# Fitting a helical minibinder to a response regulator receiver domain

A protein surface that mixes oily and charged groups poses two problems at once: a binder has to cover the methionines, isoleucines and aromatic rings while leaving the nearby polar groups with partners or with water. The site studied here is such a surface, on a response regulator receiver domain-containing protein from Bacteroidota.

The target sequence, which may be one domain of that protein: MKNLKMILIEDDSKKIDDIRIYVTTKLKFPDFTVKESYQSGVKEILTNDYDLLLLDMSIPTFDKTPFESGGHYEKFGGYKVLKEIVRKKRPIKTILITMFDDFGESDISITLSQIDQSLAEQFAGLYLGSVFYNARENKWQEDLKRIIEEV

The starting binder, with 93 residues and three helices: MTEEERALAERVRQLFSRFFFLALLYEIYAQKYAAAGGRDPELARELPRVRRLMQRTADEAERVIDRLEAAGGAPEMLAAMRRRLASFYAYLQ

All structures and binding effects described here are computed, and none is measured. Each trial alters the template, meaning the best design so far, and is compared with it. Changes are always made to the binder.

## Trial 1

What does Tyr91Asn do in helix 3, where the tyrosine rests against the target's Lys75?

Predicted affinity stays about the same, and the template is kept. The shorter asparagine only grazes Lys75, which suggests that the ring's contact contributes little.

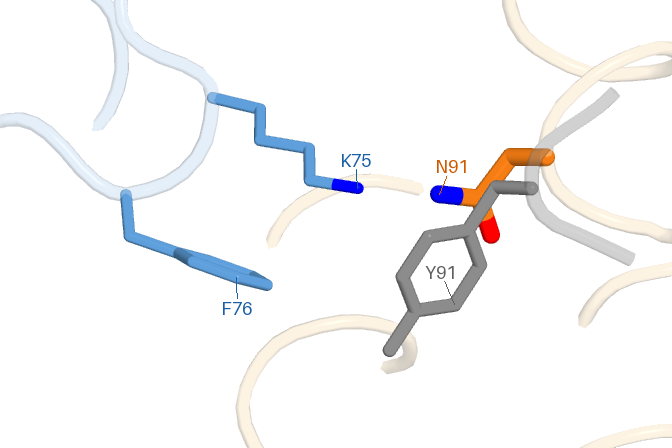
Tyr91Asn beside target Lys75 and Phe76, with the old side chain in gray, the new one in orange and target residues in blue. Here and below, any dashes link polar atoms that lie close in one sampled model; some don't hold up in repeat predictions, and the text doesn't count them.

## Trial 2

Binder Arg13 lies against target Met99, and binder Glu46 hydrogen bonds to target Gln114. How do Arg13Asn and Glu46Leu fare together?

The pair comes out behind in the prediction and is dropped. The model cannot place this binder reliably, so its contacts are unknown. Leucine cannot make glutamate's hydrogen bond, a plausible cost, but either change could be responsible.

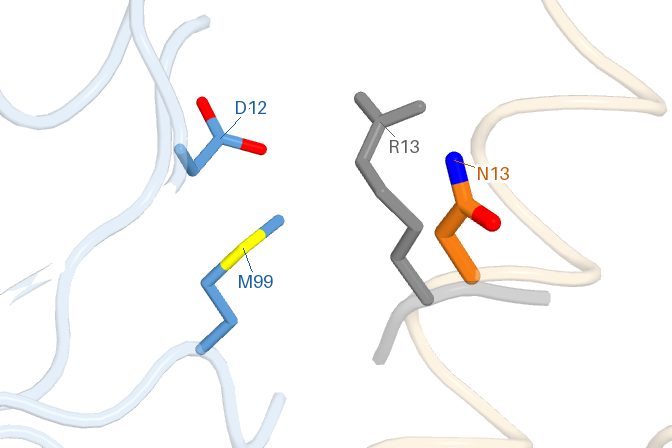
Arg13Asn with target Asp12 and Met99.

## Trial 3

Binder Phe20 touches target Ser58, while binder Leu25 sits against target Thr111, Gln114 and Ile115. What follows from Phe20Trp with Leu25Ala?

The prediction is roughly level, so neither is kept. Tryptophan lies against target Lys75, and alanine retains only Ile115. Elsewhere, gains include a salt bridge from binder Glu3 to target Arg136, and losses include the bond from binder Glu46 to target Gln114. These shifts may offset one another.

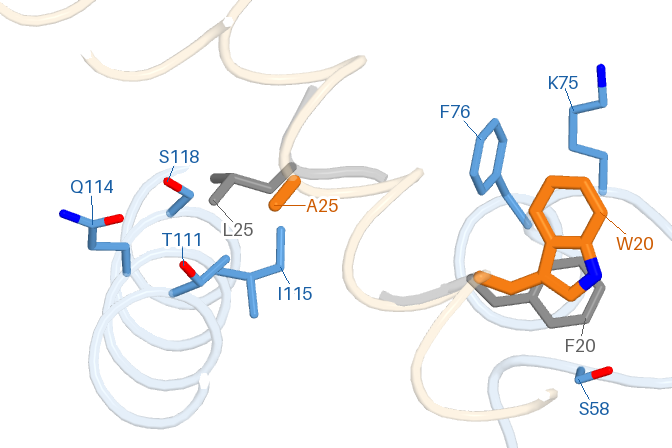
Leu25Ala and Phe20Trp among target residues including Ser58, Lys75, Thr111, Gln114 and Ile115.

## Trial 4

Arg67, in the binder's helix 2, has no consistent contact with the target. Does Arg67Gln matter?

By the model, binding is about as likely as before, and the template stands. Glutamine finds no partner either, as expected for a position away from the interface.

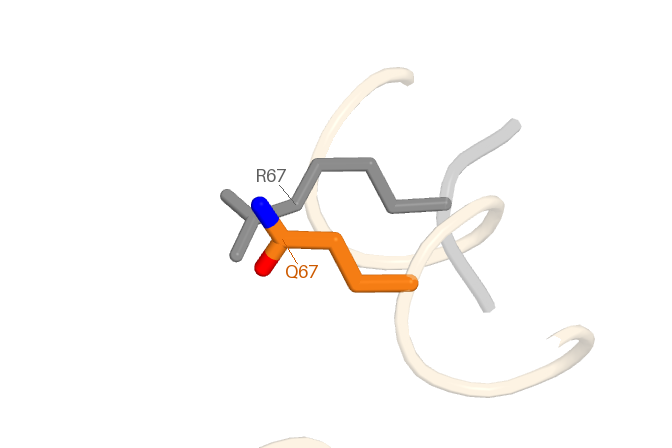
Arg67Gln, with no target residue near enough to be drawn.

## Trial 5

What is the effect of Glu27Asn, where the glutamate leans on the target's Phe76?

Predicted affinity hardly moves, and Glu27 stays. Asparagine still meets Phe76, so this contact appears not to need a negative charge. Binder Leu53 picks up target Thr111, while binder Tyr29 loses its hydrogen bond to target Gln114.

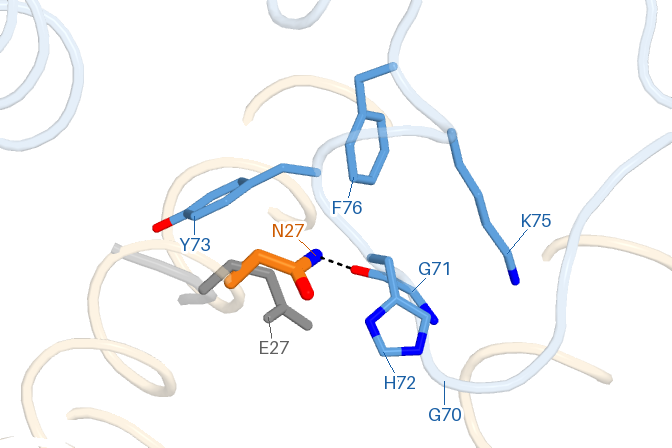
Glu27Asn near target residues including Tyr73, Lys75 and Phe76.

## Trial 6

Binder Arg18 lies against target Phe100, Phe103 and Ile108, hydrogen bonds to the Asp101 backbone and forms a salt bridge with Glu105. What happens when Arg18Ile is combined with Glu46Leu, which replaces a hydrogen bond partner of target Gln114?

The variant is less likely to bind, by the model, and is set aside. No dependable arrangement of the complex emerges. Both changes trade polar groups for hydrocarbon, which may leave target groups without partners, but their effects cannot be separated.

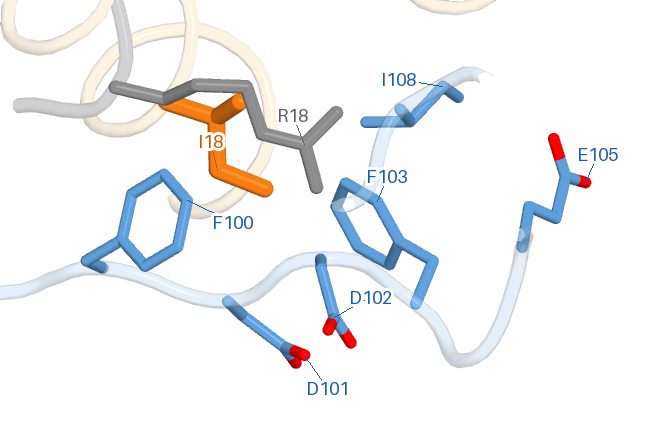
Arg18Ile with target residues including Phe100, Asp101, Phe103, Glu105 and Ile108.

## Trial 7

How does Arg13Met fare on its own, given that the arginine touches target Met99?

It finishes about even in the prediction and is not adopted. Methionine makes no lasting contact, while binder Glu10 gains a salt bridge with target Arg136. Arginine thus seems dispensable here, which casts some suspicion on Glu46Leu in trial 2, although asparagine need not behave like methionine.

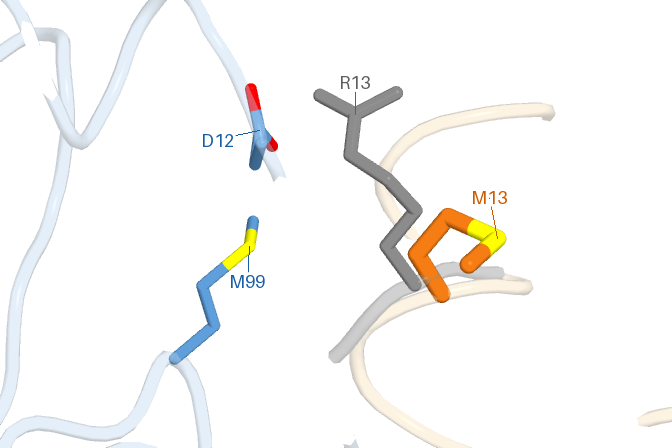
Arg13Met with target Asp12 and Met99.

## Trial 8

Leu24, in the binder's helix 1, contacts target Met57, Phe76 and Tyr79. What does Leu24Val do?

Predicted affinity increases, and this variant becomes the template. Valine keeps Met57 and Tyr79 but gives up Phe76, and binder Arg18 loses its hydrogen bond to the target's Asp101 backbone. Those losses do not explain the gain. Possibly a shorter nonpolar side chain fits here with less crowding.

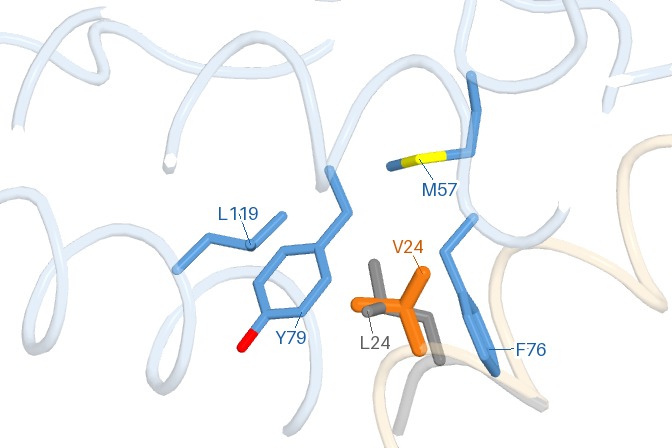
Leu24Val among target Met57, Phe76, Tyr79 and Leu119.

## Trial 9

Binder Phe20 meets target Ser58, and binder Lys32 forms a salt bridge with target Glu121. What comes of Phe20Gly with Lys32Leu?

Predicted affinity decreases, so the template is retained. Glycine only brushes target Met57 and Lys75, and leucine has no regular partner, though binder Arg13 gains a salt bridge with target Asp12. The cost could lie in lost packing, the missing bridge to Glu121 or glycine's tendency to loosen a helix.

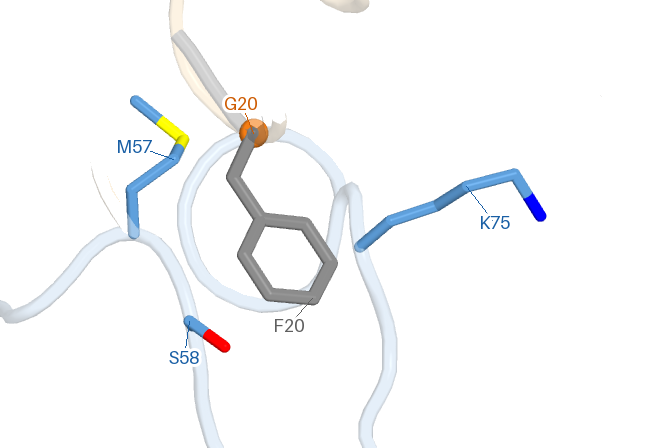
Phe20Gly beside target Met57, Ser58 and Lys75.

## Trial 10

What does Phe20Val do alone, replacing the same ring beside target Ser58?

It comes out ahead in the prediction and joins Val24 in the template. Valine rests against target Met57, plausibly a better partner for hydrocarbon than serine is. A compact side chain may suit this spot, but size is no simple rule, since tryptophan is tolerated alongside Leu25Ala.

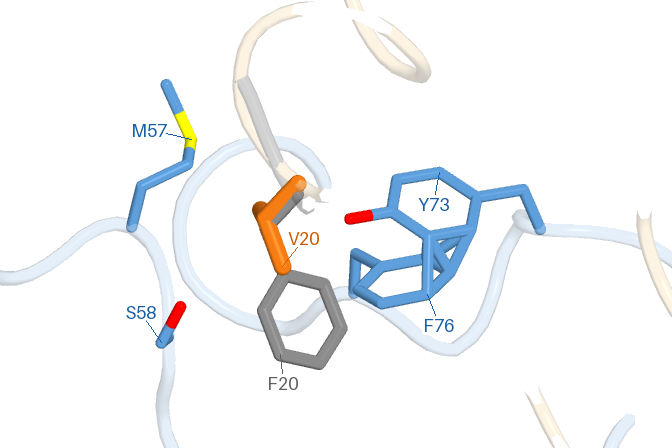
Phe20Val with target Met57, Ser58, Tyr73 and Phe76.

## Trial 11

Glu46 reaches from the binder's helix 2 to hydrogen bond with target Gln114. How does the charge reversal Glu46Lys fare?

The model finds this variant less likely to bind, and Glu46 stays. Lysine holds no steady contact. Nearby, binder Leu25 loses target Gln114 and binder Arg49 loses its hydrogen bond to target Thr111; farther off, binder Arg13 replaces Gln14 against target Met99. Glutamate probably supports a small polar network, which would also fit both results involving Glu46Leu.

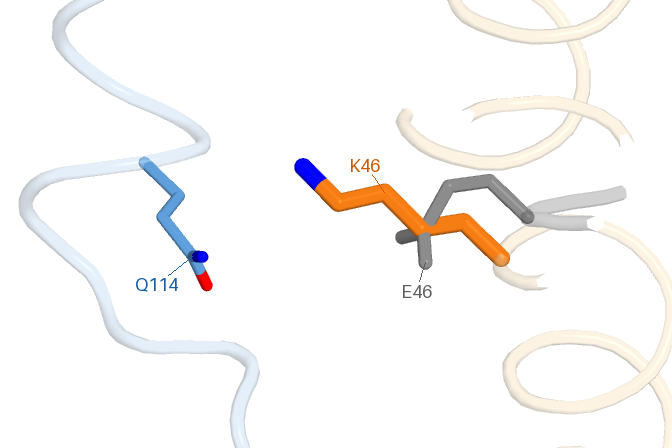
Glu46Lys beside target Gln114.

## Trial 12

In this template, binder Arg18 bonds to the target's Asp101 backbone, pairs with Glu105 and touches Ile108, while binder Ile28 lies against target Tyr79 and Ser118. What do Arg18Glu and Ile28Gly do together?

The design comes out far behind in the prediction and is discarded. Its placement on the target is too uncertain to read. Glutamate may be repelled by the target's acidic loop, while glycine removes a packing side chain and may weaken the helix. Either or both could account for the large drop.

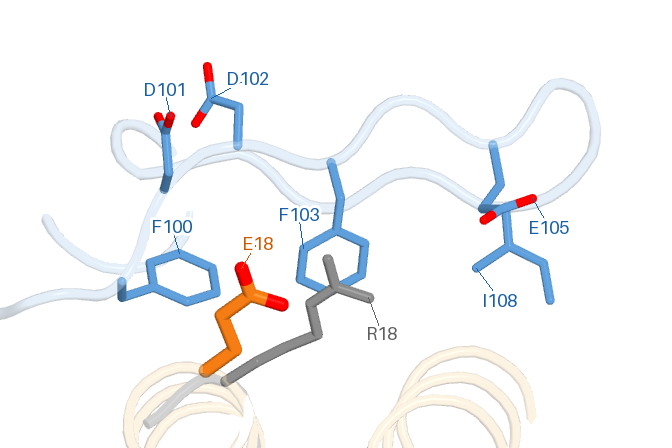
Arg18Glu with target residues including Asp101, Asp102, Glu105 and Ile108.

## Trial 13

Binder Arg13 now only skims target Asp12 and Met99, and binder Phe21 sits against target Met57, Thr98 and Ile115. What results from Arg13Lys with Phe21Leu?

Binding becomes more likely, by the model, and both changes enter the template. Lysine forms a salt bridge with Asp12 and lies along Met99. Leucine keeps the ring's partners and adds target Phe100. Some contacts disappear, including the hydrogen bond from binder Ser17 to target Thr98. Better charge pairing and an easier nonpolar fit are both plausible, and neither change can take the credit alone.

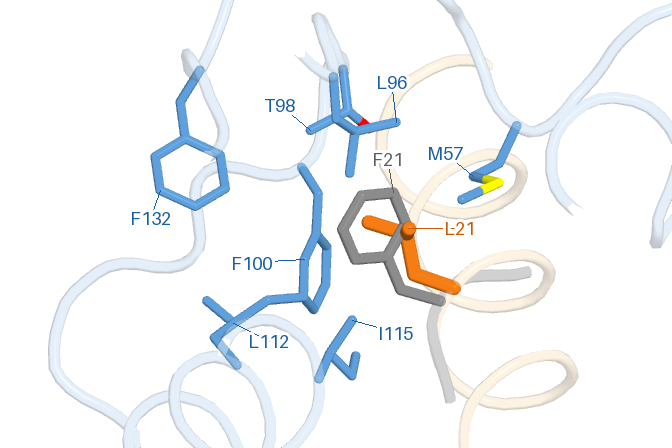
Phe21Leu among target residues including Met57, Thr98, Phe100 and Ile115.

## Trial 14

Ala7, early in the binder's helix 1, makes glancing contact with target Arg136. What does Ala7Asp do?

Predicted affinity is essentially unchanged, so alanine remains. Aspartate does form a salt bridge with Arg136. Such a pair may bring little at the edge of an interface, where water already stabilizes both charges.

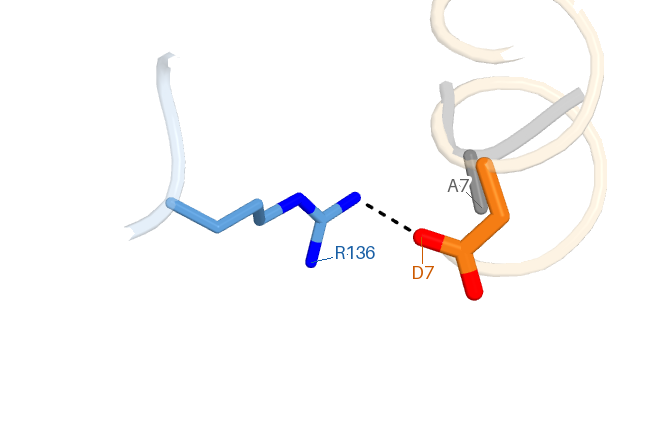
Ala7Asp beside target Arg136.

## Trial 15

Does Arg83His matter in helix 3, where the arginine has no persistent target partner?

The prediction puts the two designs about level, and the template is unchanged. Histidine also stays out of contact, which probably explains the indifference.

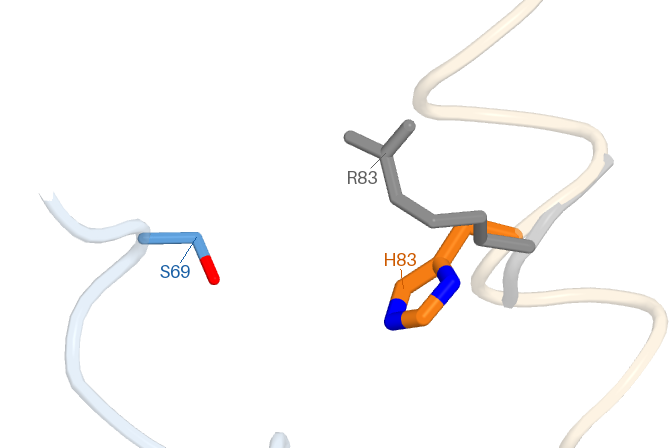
Arg83His near target Ser69.

## Trial 16

Binder Ala7 grazes target Arg136, and binder Glu10 hydrogen bonds to the backbone of target Ala135. How do Ala7Leu and Glu10Asn fare?

They make no clear difference to predicted affinity and are not kept. Leucine finds no stable contact, asparagine just reaches target Met99, and binder Leu53 loses target Asp107. The backbone hydrogen bond seems to count for little.

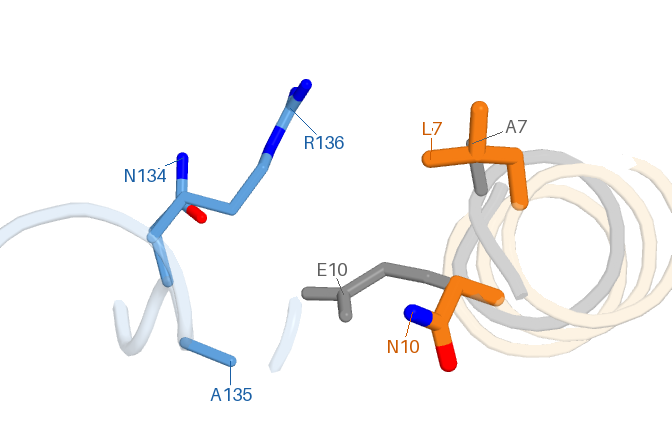
Glu10Asn and Ala7Leu with target Asn134, Ala135 and Arg136.

## Trial 17

What does Glu10Tyr do, replacing the glutamate that bonds to the target's Ala135 backbone?

The variant is about as likely to bind as the template, by the model, so Glu10 stays. Tyrosine keeps the backbone bond, adds one to target Asn134 and lies against Met99 and Ala135. Binder Arg11 and Arg18 also gain salt bridges with target Asp101. The contacts do not explain why this richer interface brings no predicted gain.

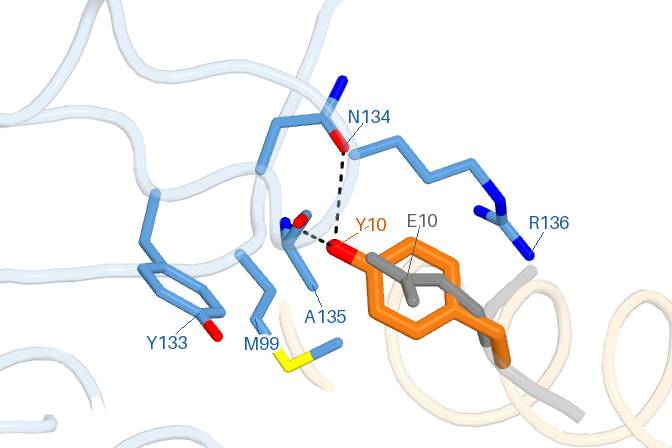
Glu10Tyr with target Met99, Tyr133, Asn134, Ala135 and Arg136.

## What the predictions favor

The best design overall is the template from trial 13. It carries Arg13Lys, Phe20Val, Phe21Leu and Leu24Val, comes out far ahead of the start in the prediction, and has a confidently modelled interface.

Its sequence: MTEEERALAERVKQLFSRFVLLAVLYEIYAQKYAAAGGRDPELARELPRVRRLMQRTADEAERVIDRLEAAGGAPEMLAAMRRRLASFYAYLQ

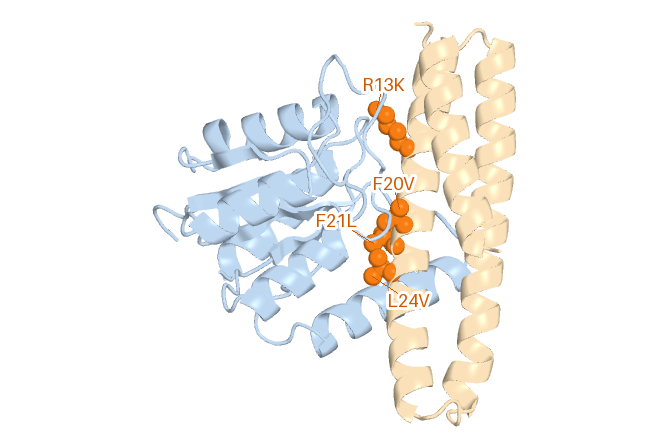
The whole final complex, with the target in pale blue, the binder in pale orange and side chains that differ from the start as orange spheres.

The binder's helix 1 carries most of the interface, and the predictions favor modest aliphatic side chains at its center. Val20 against target Met57 and Val24 against target Tyr79 are each supported by a single change. Leu21, among target Met57, Thr98, Phe100 and Ile115, is favored together with Lys13, which pairs with target Asp12.

Around this center, the predictions favor keeping binder Glu46 as a partner for target Gln114. They also lean toward binder Arg18 beside the target's acidic loop, Ile28 against target Tyr79 and Ser118, and Lys32 opposite target Glu121, though that evidence comes only from paired changes. Binder positions 7, 10, 27, 67, 83 and 91 tolerate the substitutions tried, with no predicted benefit even where contacts are added.

By the model, the clearest thing to avoid is lysine at binder position 46. Leucine at 32 or 46, isoleucine or glutamate at 18, and glycine at 20 or 28 are also suspect. The favored binder offers this target a compact nonpolar face, bordered by polar side chains that match their partners.